Varying a minibinder against a thioesterase domain-containing protein

The binder covered a patch of strands and loops on a thioesterase domain-containing protein from Pseudomonadota, a surface where arginines and a histidine lay beside phenylalanines and other nonpolar side chains. Every structure and outcome here was computed, with binding judged by a predicted interface score and never measured at the bench.

Target sequence: MSPTVLPFRLNAAARAGHLRQFNQRAEIAWFGFAGRFEDPGEALITFARMPQGALGGGGTQAVNGGVIAAGFDAAFVLAGLGHYDPEVVVTLELSVKFLSLAATDRPLAFRAHVARSARHFAFVEGTLQTLDGSGSPFALASGMVAPGR

Starting binder, 92 residues: STPLEKEDKAILESVLDKGAEVFDDALDIAQANPDLKIIILTFDFDGKHFKVTVTHISTDKELGYQTRHVILSYKGRTLLEINTILWLFENQ

This is the structural model for those sequences.
Amino acid sequence: MSPTVLPFRLNAAARAGHLRQFNQRAEIAWFGFAGRFEDPGEALITFARMPQGALGGGGTQAVNGGVIAAGFDAAFVLAGLGHYDPEVVVTLELSVKFLSLAATDRPLAFRAHVARSARHFAFVEGTLQTLDGSGSPFALASGMVAPGR
Amino acid sequence: STPLEKEDKAILESVLDKGAEVFDDALDIAQANPDLKIIILTFDFDGKHFKVTVTHISTDKELGYQTRHVILSYKGRTLLEINTILWLFENQ
């Protein structure tokens, strides 16, 4: 898959509308996530609040592996919301490589982008690392999303 | 699923733009023809012959969608596969 980050297909106003809806979803609040778009084509998910239930990775206080998968799912959906008109985007495929424990002593960010888009689906890629981008990623992900109704 | 061998990875990377277009074409046909159980499109790219197969998995009439399996293959080997959702329009 191409390493190129595709610019968002939707304009800033349409993306802002999608982002408001995204950040109001119950599952986003449940995980303590917050989303935003960064130009030219990156979706960002951070923990606005780190719920106690998000911990336990590897039997430690690191982020739980299932929560990491949920963060990539959220980031991939948000990336797709920068490219498709529907207010809903669904994940078709999510593959996560867990590289190291994601410690919580520094702010974390899931970063995702559309690498290639078509009318019915898009390929997405993402990383989990510290918010400031220092150090190596804790996890990598790839997947596919499709526009909803 | 089993990782692709090195040669097949290279083939997939080279054909992926064209393959995605043919995926779209096949899914357009499936969406317009929800009763078709299987759709097969073939195409040539860079001297190679490829096949795209879209197979019906299920229809949920209550929620108004179908699940379809889509495969890109070369010489009988799967290069890429997905399960996707196609939304049925009210007026279909």
């Amino acid at each position: 898959m191409s390493p190129t980050v595709l610019p968002f297909r939707l304009n800033a106003a349409a993306r802002a509308g999608h982002l408001r809806q995204f950040n109001q979803r119950a599952e986003i609040a449940w995980f303590g996530f917050a989303g935003r778009f960064e130009d030219p084509g990156e979706a960002l998910i951070t923990f606005a609040r780190m719920p106690q239930g998000a911990l336990g990775g590897g039997g430690t206080q690191a982020v739980n592996g299932g929560v990491i998968a949920a963060g990539f799912d959220a980031a991939f959906v948000l990336a797709g919301l920068g490219h498709y008109d529907p207010e809903v985007v669904v994940t078709l495929e999510l593959s996560v490589k867990f590289l190291s424990l994601a410690a919580t002593d520094r702010p974390l960010a899931f970063r995702a982008h559309v690498a290639r888009s078509a009318r019915h689906f898009a390929f997405v890629e993402g990383t989990l690392q510290t918010l400031d981008g220092s150090g190596s990623p804790f996890a990598l992900a790839s997947g596919m999303v499709a526009p909803g109704r | 699923s089993t990782p692709l061998e090195k040669e097949d990875k290279a083939i997939l990377e080279s054909v992926l733009d064209k393959g995605a277009e043919v995926f779209d074409d096949a899914l357009d046909i499936a969406q317009a023809n929800p009763d078709l159980k299987i759709i097969i499109l073939t195409f040539d790219f860079d001297g190679k012959h490829f096949k795209v197969t879209v197979t019906h998995i299920s229809t949920d009439k209550e929620l108004g969608y179908q699940t379809r399996h889509v495969i890109l293959s070369y010489k009988g080997r799967t290069l890429l596969e997905i399960n996707t959702i196609l939304w049925l329009f009210e007026n279909q």

The binder's first helix lay along the target from Arg116 to Phe123, a stretch that includes the loop of Ala118, Arg119, His120 and Phe121. Its fourth strand reached the target's Phe123, Met144, Gly148 and Arg149. Each trial changed the best design so far, called the parent, and was compared with it.

The first trial, Asp28His, came out far behind in the prediction. In the parent, Asp28 on the first helix formed a salt bridge with the target's Arg119 and a hydrogen bond with its His120. With histidine there, the binder could not be placed reliably. Losing the negative charge beside the arginine was a likely cause.

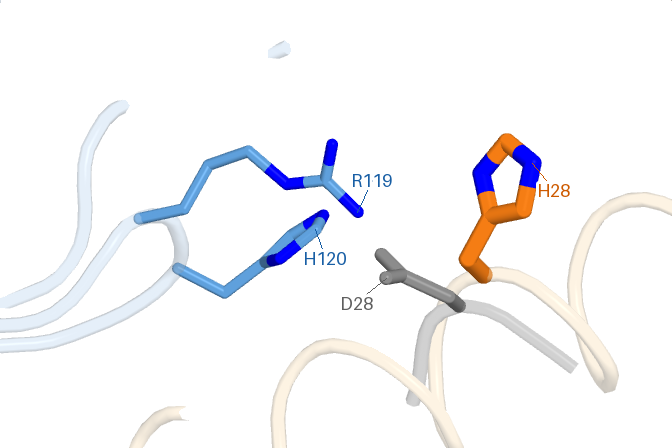
Asp28His beside the target's Arg119 and His120, with the old side chain in gray, the new one in orange and target residues in blue. Each close-up shows one of several predicted models, with close polar atoms joined by dashes; the text goes by what most predictions agree on, which may be fewer bonds.

Asp28Ser/Trp87Thr underperformed badly in silico. Serine removed the same charge, while threonine replaced a large ring on the fourth strand that had rested against the target's Gly148 and Arg149. The modelled complex was uncertain, and either change could have been responsible.

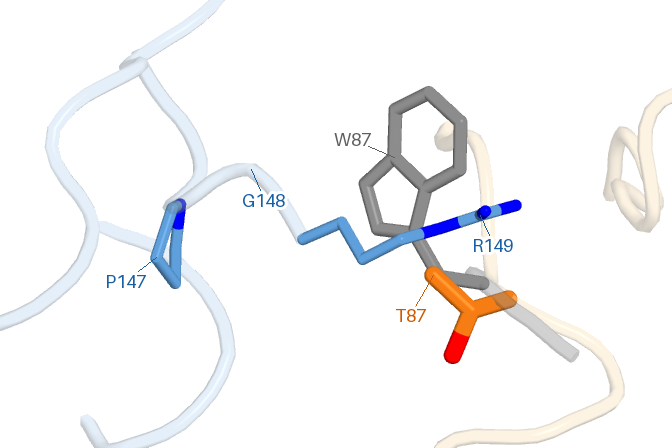
Trp87Thr near the target's Pro147, Gly148 and Arg149, with the variant laid onto the parent's pose.

Asp28Ala/Leu86Ala was far inferior by the score. Alanine offered neither a charge for the target's Arg119 nor a side-chain hydrogen bond for its His120, and no dependable arrangement emerged. The binder's Leu86, on the fourth strand, had only grazed that histidine, but its share of the loss could not be separated.

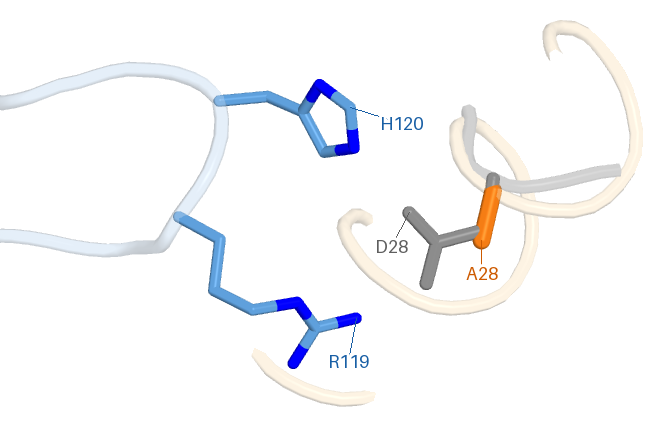
Asp28Ala near the target's Arg119 and His120, with the variant laid onto the parent's pose.

Asp28Asn made a much poorer predicted binder. Asparagine keeps roughly the shape of aspartate and can still form hydrogen bonds, yet the binder's position became uncertain. Every replacement at this site had removed the negative charge, which suggested that polarity alone could not substitute for the salt bridge to the target's Arg119.

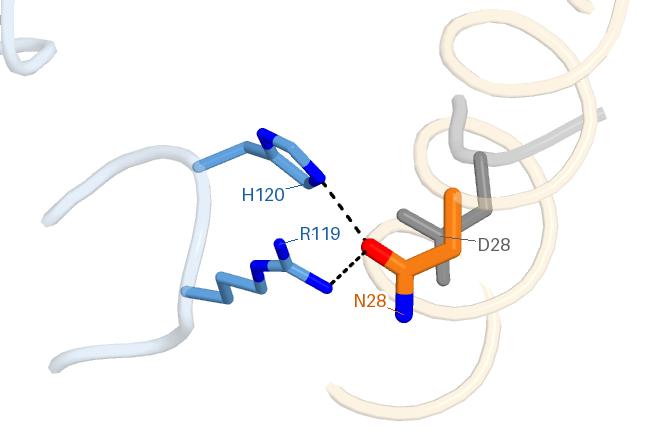
Asp28Asn with the target's Arg119 and His120.

With Phe23Asp, the design came out behind in the prediction. Phe23 on the first helix had leaned against the target's Phe121, and the variant gave no trustworthy complex. A short, charged side chain prefers water and was probably a poor partner for that aromatic ring.

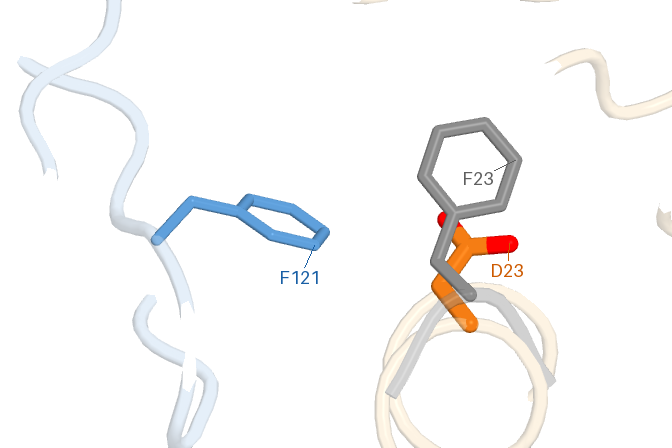
Phe23Asp beside the target's Phe121.

Thr84Val/Trp87Phe underperformed by a wide margin in silico. On the fourth strand, Thr84 had just brushed the target's Leu92 and Ala146, while Trp87 had covered the target's Gly148 and Arg149. The pair removed a hydroxyl and shrank a ring, but which mattered was unclear, and the new placement was too doubtful to interpret.

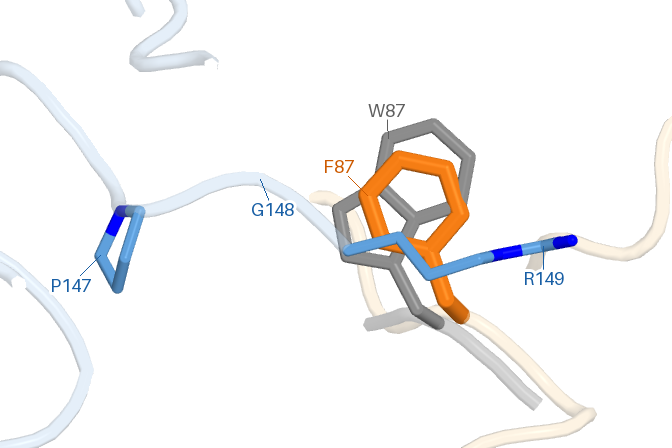
Trp87Phe near the target's Pro147, Gly148 and Arg149, with the variant laid onto the parent's pose.

Leu16Glu was inferior by the score. Leu16 on the first helix had nestled among the target's Met1, Arg116 and Phe123. Glutamate could in principle pair with the arginine, but the prediction found no convincing fit. The site seemed to prefer nonpolar contact to another charge.

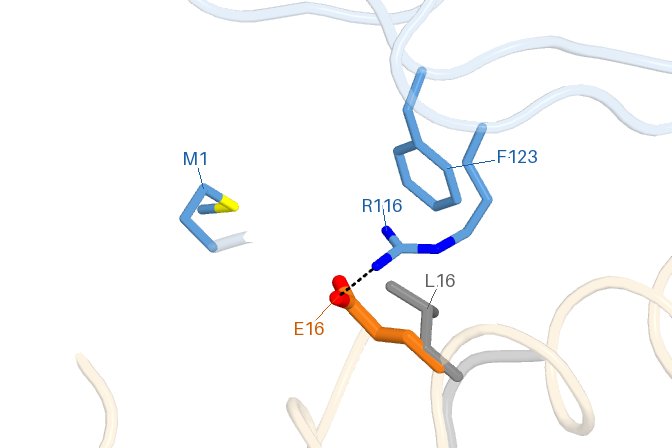
Leu16Glu among the target's Met1, Arg116 and Phe123.

Asp24Val/Thr84Tyr fell far behind in the prediction. Asp24 on the first helix had lain against the target's Ala118, Arg119 and His120, hydrogen bonding to the backbone of the latter two and forming a salt bridge with the arginine. Valine can make none of those polar bonds, and tyrosine added bulk to the fourth strand. The binder had no reliable position, and the two effects could not be told apart.

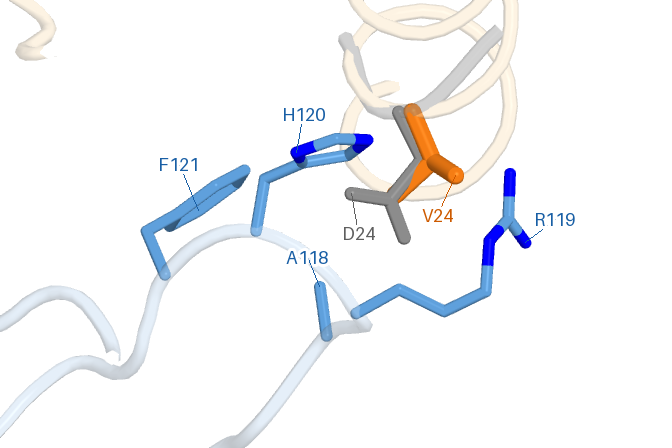
Asp24Val at the target's loop from Ala118 to Phe121, with the variant laid onto the parent's pose.

Ala20Ile/Leu27Thr came out about level, so the starting design remained the parent. On the first helix, Ala20 had hardly reached the target's Ala118 and Phe121, whereas isoleucine pressed against both, along with the target's Arg116 and Phe123. Farther along the helix, the smaller, more polar Thr27 still met the target's His120, as leucine had. Either both changes were neutral or they cancelled out.

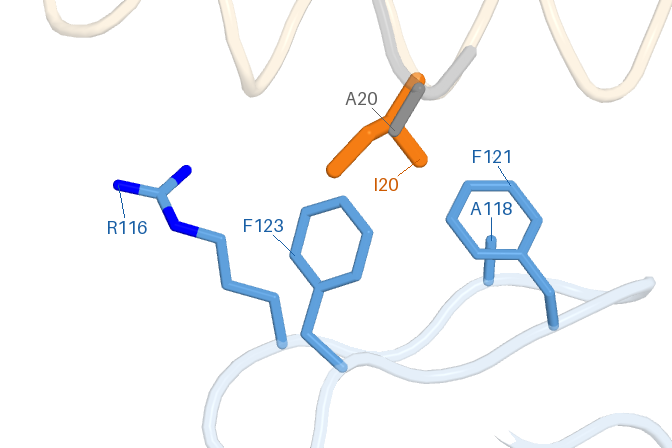
Ala20Ile with the target's Arg116, Ala118, Phe121 and Phe123.

Ala20Leu outperformed the parent by a large margin in silico and was carried forward. Leucine reached the target's Arg116, Phe121 and Phe123, probably filling a largely nonpolar space that alanine had left open. Elsewhere, the binder's Ile82 gained contact with both phenylalanines and its Ile85 with the target's Leu92, although its Leu16 lost touch with the target's Phe123.

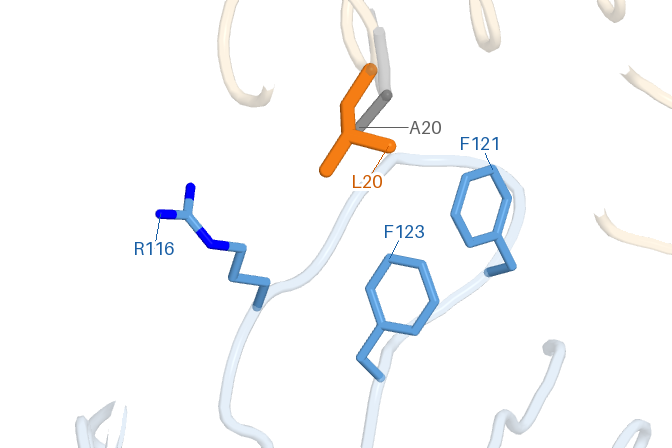
Ala20Leu with the target's Arg116, Phe121 and Phe123.

Asp24Glu was far inferior to this new parent by the score. Glutamate kept the same contacts with the target's loop, including the backbone hydrogen bonds and the salt bridge, while the binder's Ile82 parted from the target's Phe123. Those contacts did not explain so large a drop. Possibly the longer side chain made the same bonds with poorer geometry.

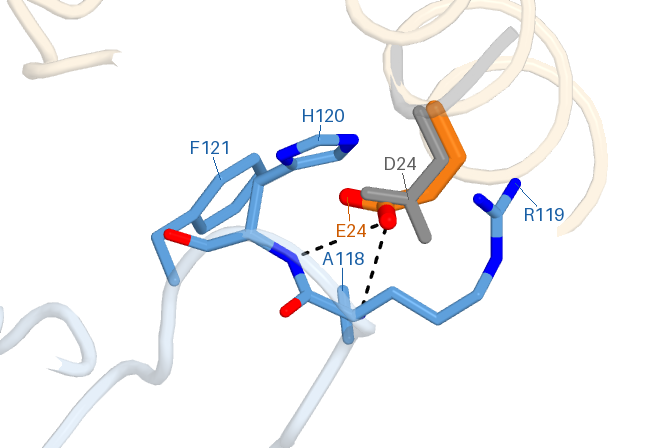
Asp24Glu at the target's Ala118, Arg119, His120 and Phe121.

Leu20Ile roughly matched the parent in silico, and leucine stayed. Isoleucine met the same target residues, Arg116, Phe121 and Phe123, though the binder's Ile82 again lost its contact with the last. Either side chain appeared to fill the space. This variant differed from Ala20Ile/Leu27Thr only at position 27, which implied that threonine there had cancelled a gain from Ile20.

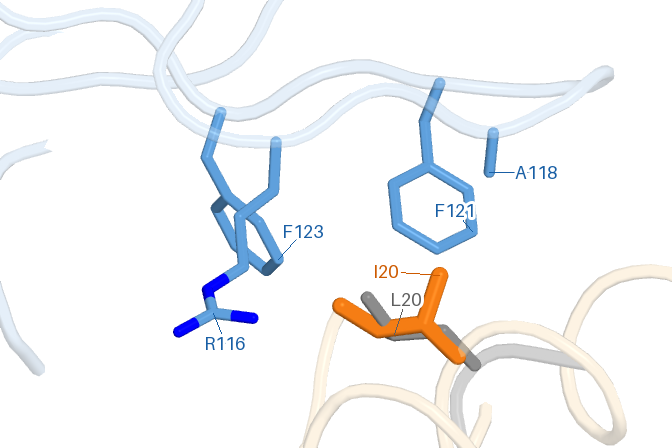
Leu20Ile with the target's Arg116, Ala118, Phe121 and Phe123.

Leu86Val/Phe89Asp gave a better predicted binder and became the parent. The binder's Leu86 had by now settled against the target's His120, which the shorter valine only skimmed. Binder position 89, in a loop, had no lasting target contact before or after. The binder's Ile85 gained contact with the target's Ala146, perhaps reflecting a better seated strand, but neither change could be credited alone.

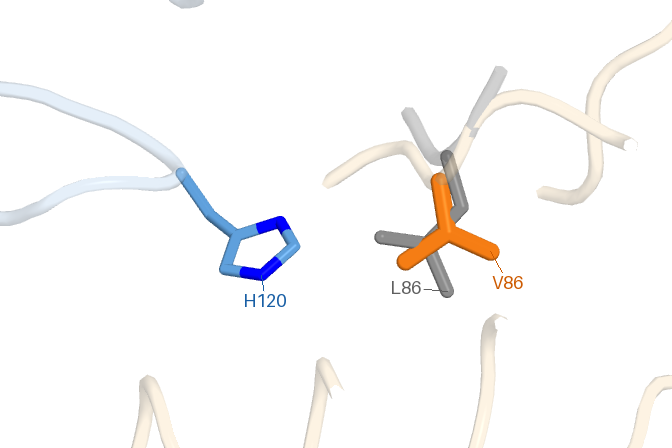
Leu86Val beside the target's His120.

Glu90Asp left the score about where it was and was not kept. Neither side chain at this binder loop position held a steady contact with the target, and the change preserved the charge, so there was probably little to disturb.

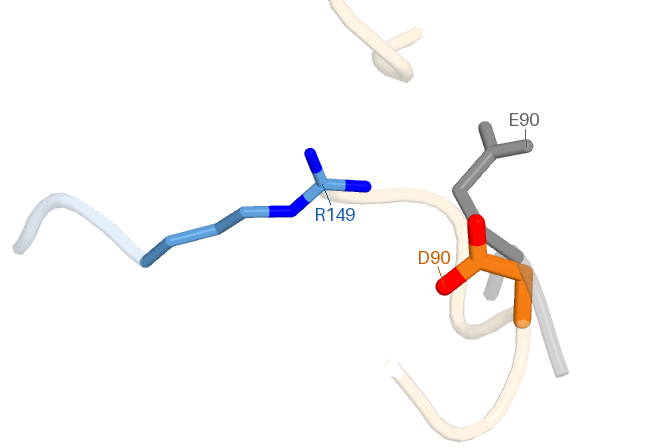
Glu90Asp with the target's Arg149.

Leu80Phe underperformed in silico. Leu80 on the fourth strand had rested on the target's Phe123, and the ring reached its Met144 as well. The binder's Leu16, Leu20 and Ile82 picked up contacts with the target's Phe123, Arg116 and Leu92, respectively. However, Ile82 left the target's Phe123, and the binder's Ile85 left the target's Leu92 and Ala146. The added bulk may have shifted the strand into a poorer fit.

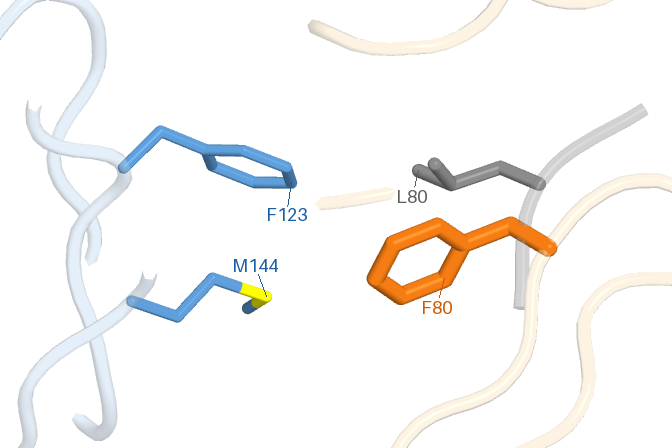
Leu80Phe beside the target's Phe123 and Met144.

Thr84Tyr on its own produced a much poorer predicted binder. Threonine had sat lightly by the target's Leu92, His120 and Phe121. Tyrosine pressed on the target's Leu92, His120 and Ala146 and hydrogen bonded to the histidine's backbone and side chain. Meanwhile the binder's Ile82 and Ile85 lost the target's Phe123 and Ala146, respectively, and the binder's Trp87 lost a hydrogen bond to the backbone of the target's Pro147. The ring probably acted as a wedge, gaining contacts at its neighbors' expense.

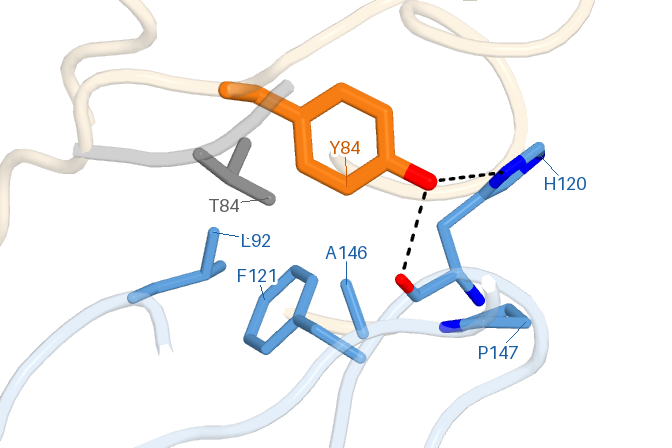
Thr84Tyr among the target's Leu92, His120, Phe121, Ala146 and Pro147.

Gly64Val/Leu88Trp came out behind in the prediction. The binder's Gly64, on the third strand, and Leu88, in a loop, had each hydrogen bonded through the backbone to the target's Arg149. Afterward, valine only brushed that arginine and tryptophan had no consistent target contact. One or both larger side chains may have moved the backbone and the arginine out of alignment.

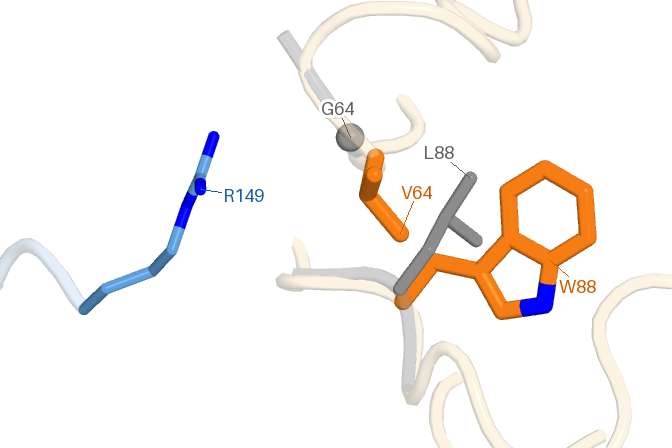
Gly64Val/Leu88Trp with the target's Arg149.

Ile11Leu/Leu63Asp was on a par with the parent by the score and was not kept. Position 11 on the first helix had no regular target contact in either form. The binder's Leu63, in a loop, had made a backbone hydrogen bond to the target's Arg149, which aspartate only grazed. That bond may have been dispensable, or the changes may have offset its loss.

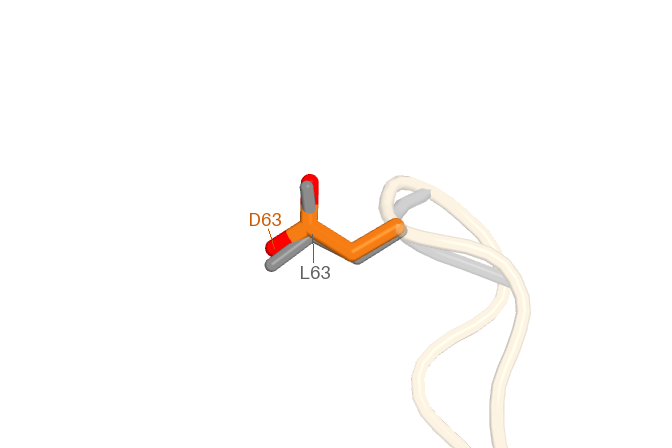
Leu63Asp, with no target residue close enough to be drawn.

The best design overall carried Ala20Leu/Leu86Val/Phe89Asp. It came out far ahead of the start in the prediction, with a confidently modelled interface.

Final sequence: STPLEKEDKAILESVLDKGLEVFDDALDIAQANPDLKIIILTFDFDGKHFKVTVTHISTDKELGYQTRHVILSYKGRTLLEINTIVWLDENQ

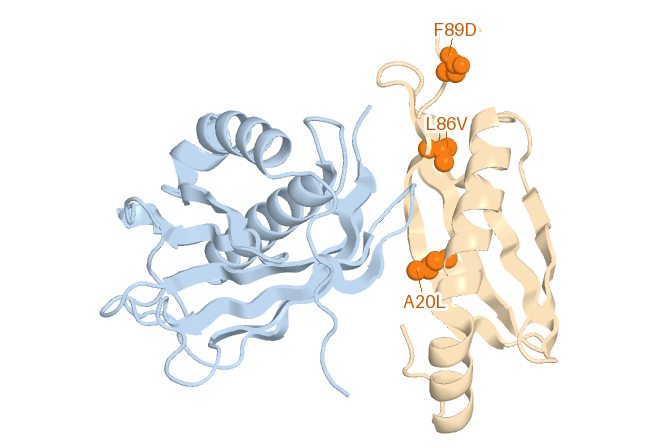
The whole final complex, with the target in pale blue, the binder in pale orange and the side chains that differ from the start as orange spheres.

Against this target, the predictions favored a helix that presented acids to the target's Arg119 and His120. Aspartate was preferred at binder positions 24 and 28, where even glutamate and asparagine, respectively, were very costly. The binder's Asp17 and Asp25 also formed salt bridges, to the target's Arg116 and Arg119, but were never varied. Around the target's Arg116, Phe121 and Phe123, the predictions favored nonpolar side chains on that helix: leucine or isoleucine at 20, leucine at 16 and 27, and phenylalanine at 23.

On the binder's fourth strand, they favored moderate sizes, with leucine at 80 and threonine at 84, and Val86 helped as a pair with Asp89 in the following loop. The binder's Ile82 and Ile85 supplied further nonpolar contact, while its Trp87 and nearby backbone met the target's Arg149, though none of these was tested alone. The changes to avoid were removing or lengthening the key aspartates, putting charge at 16 or 23, placing aromatic rings at 80 or 84, and enlarging 64 and 88 together.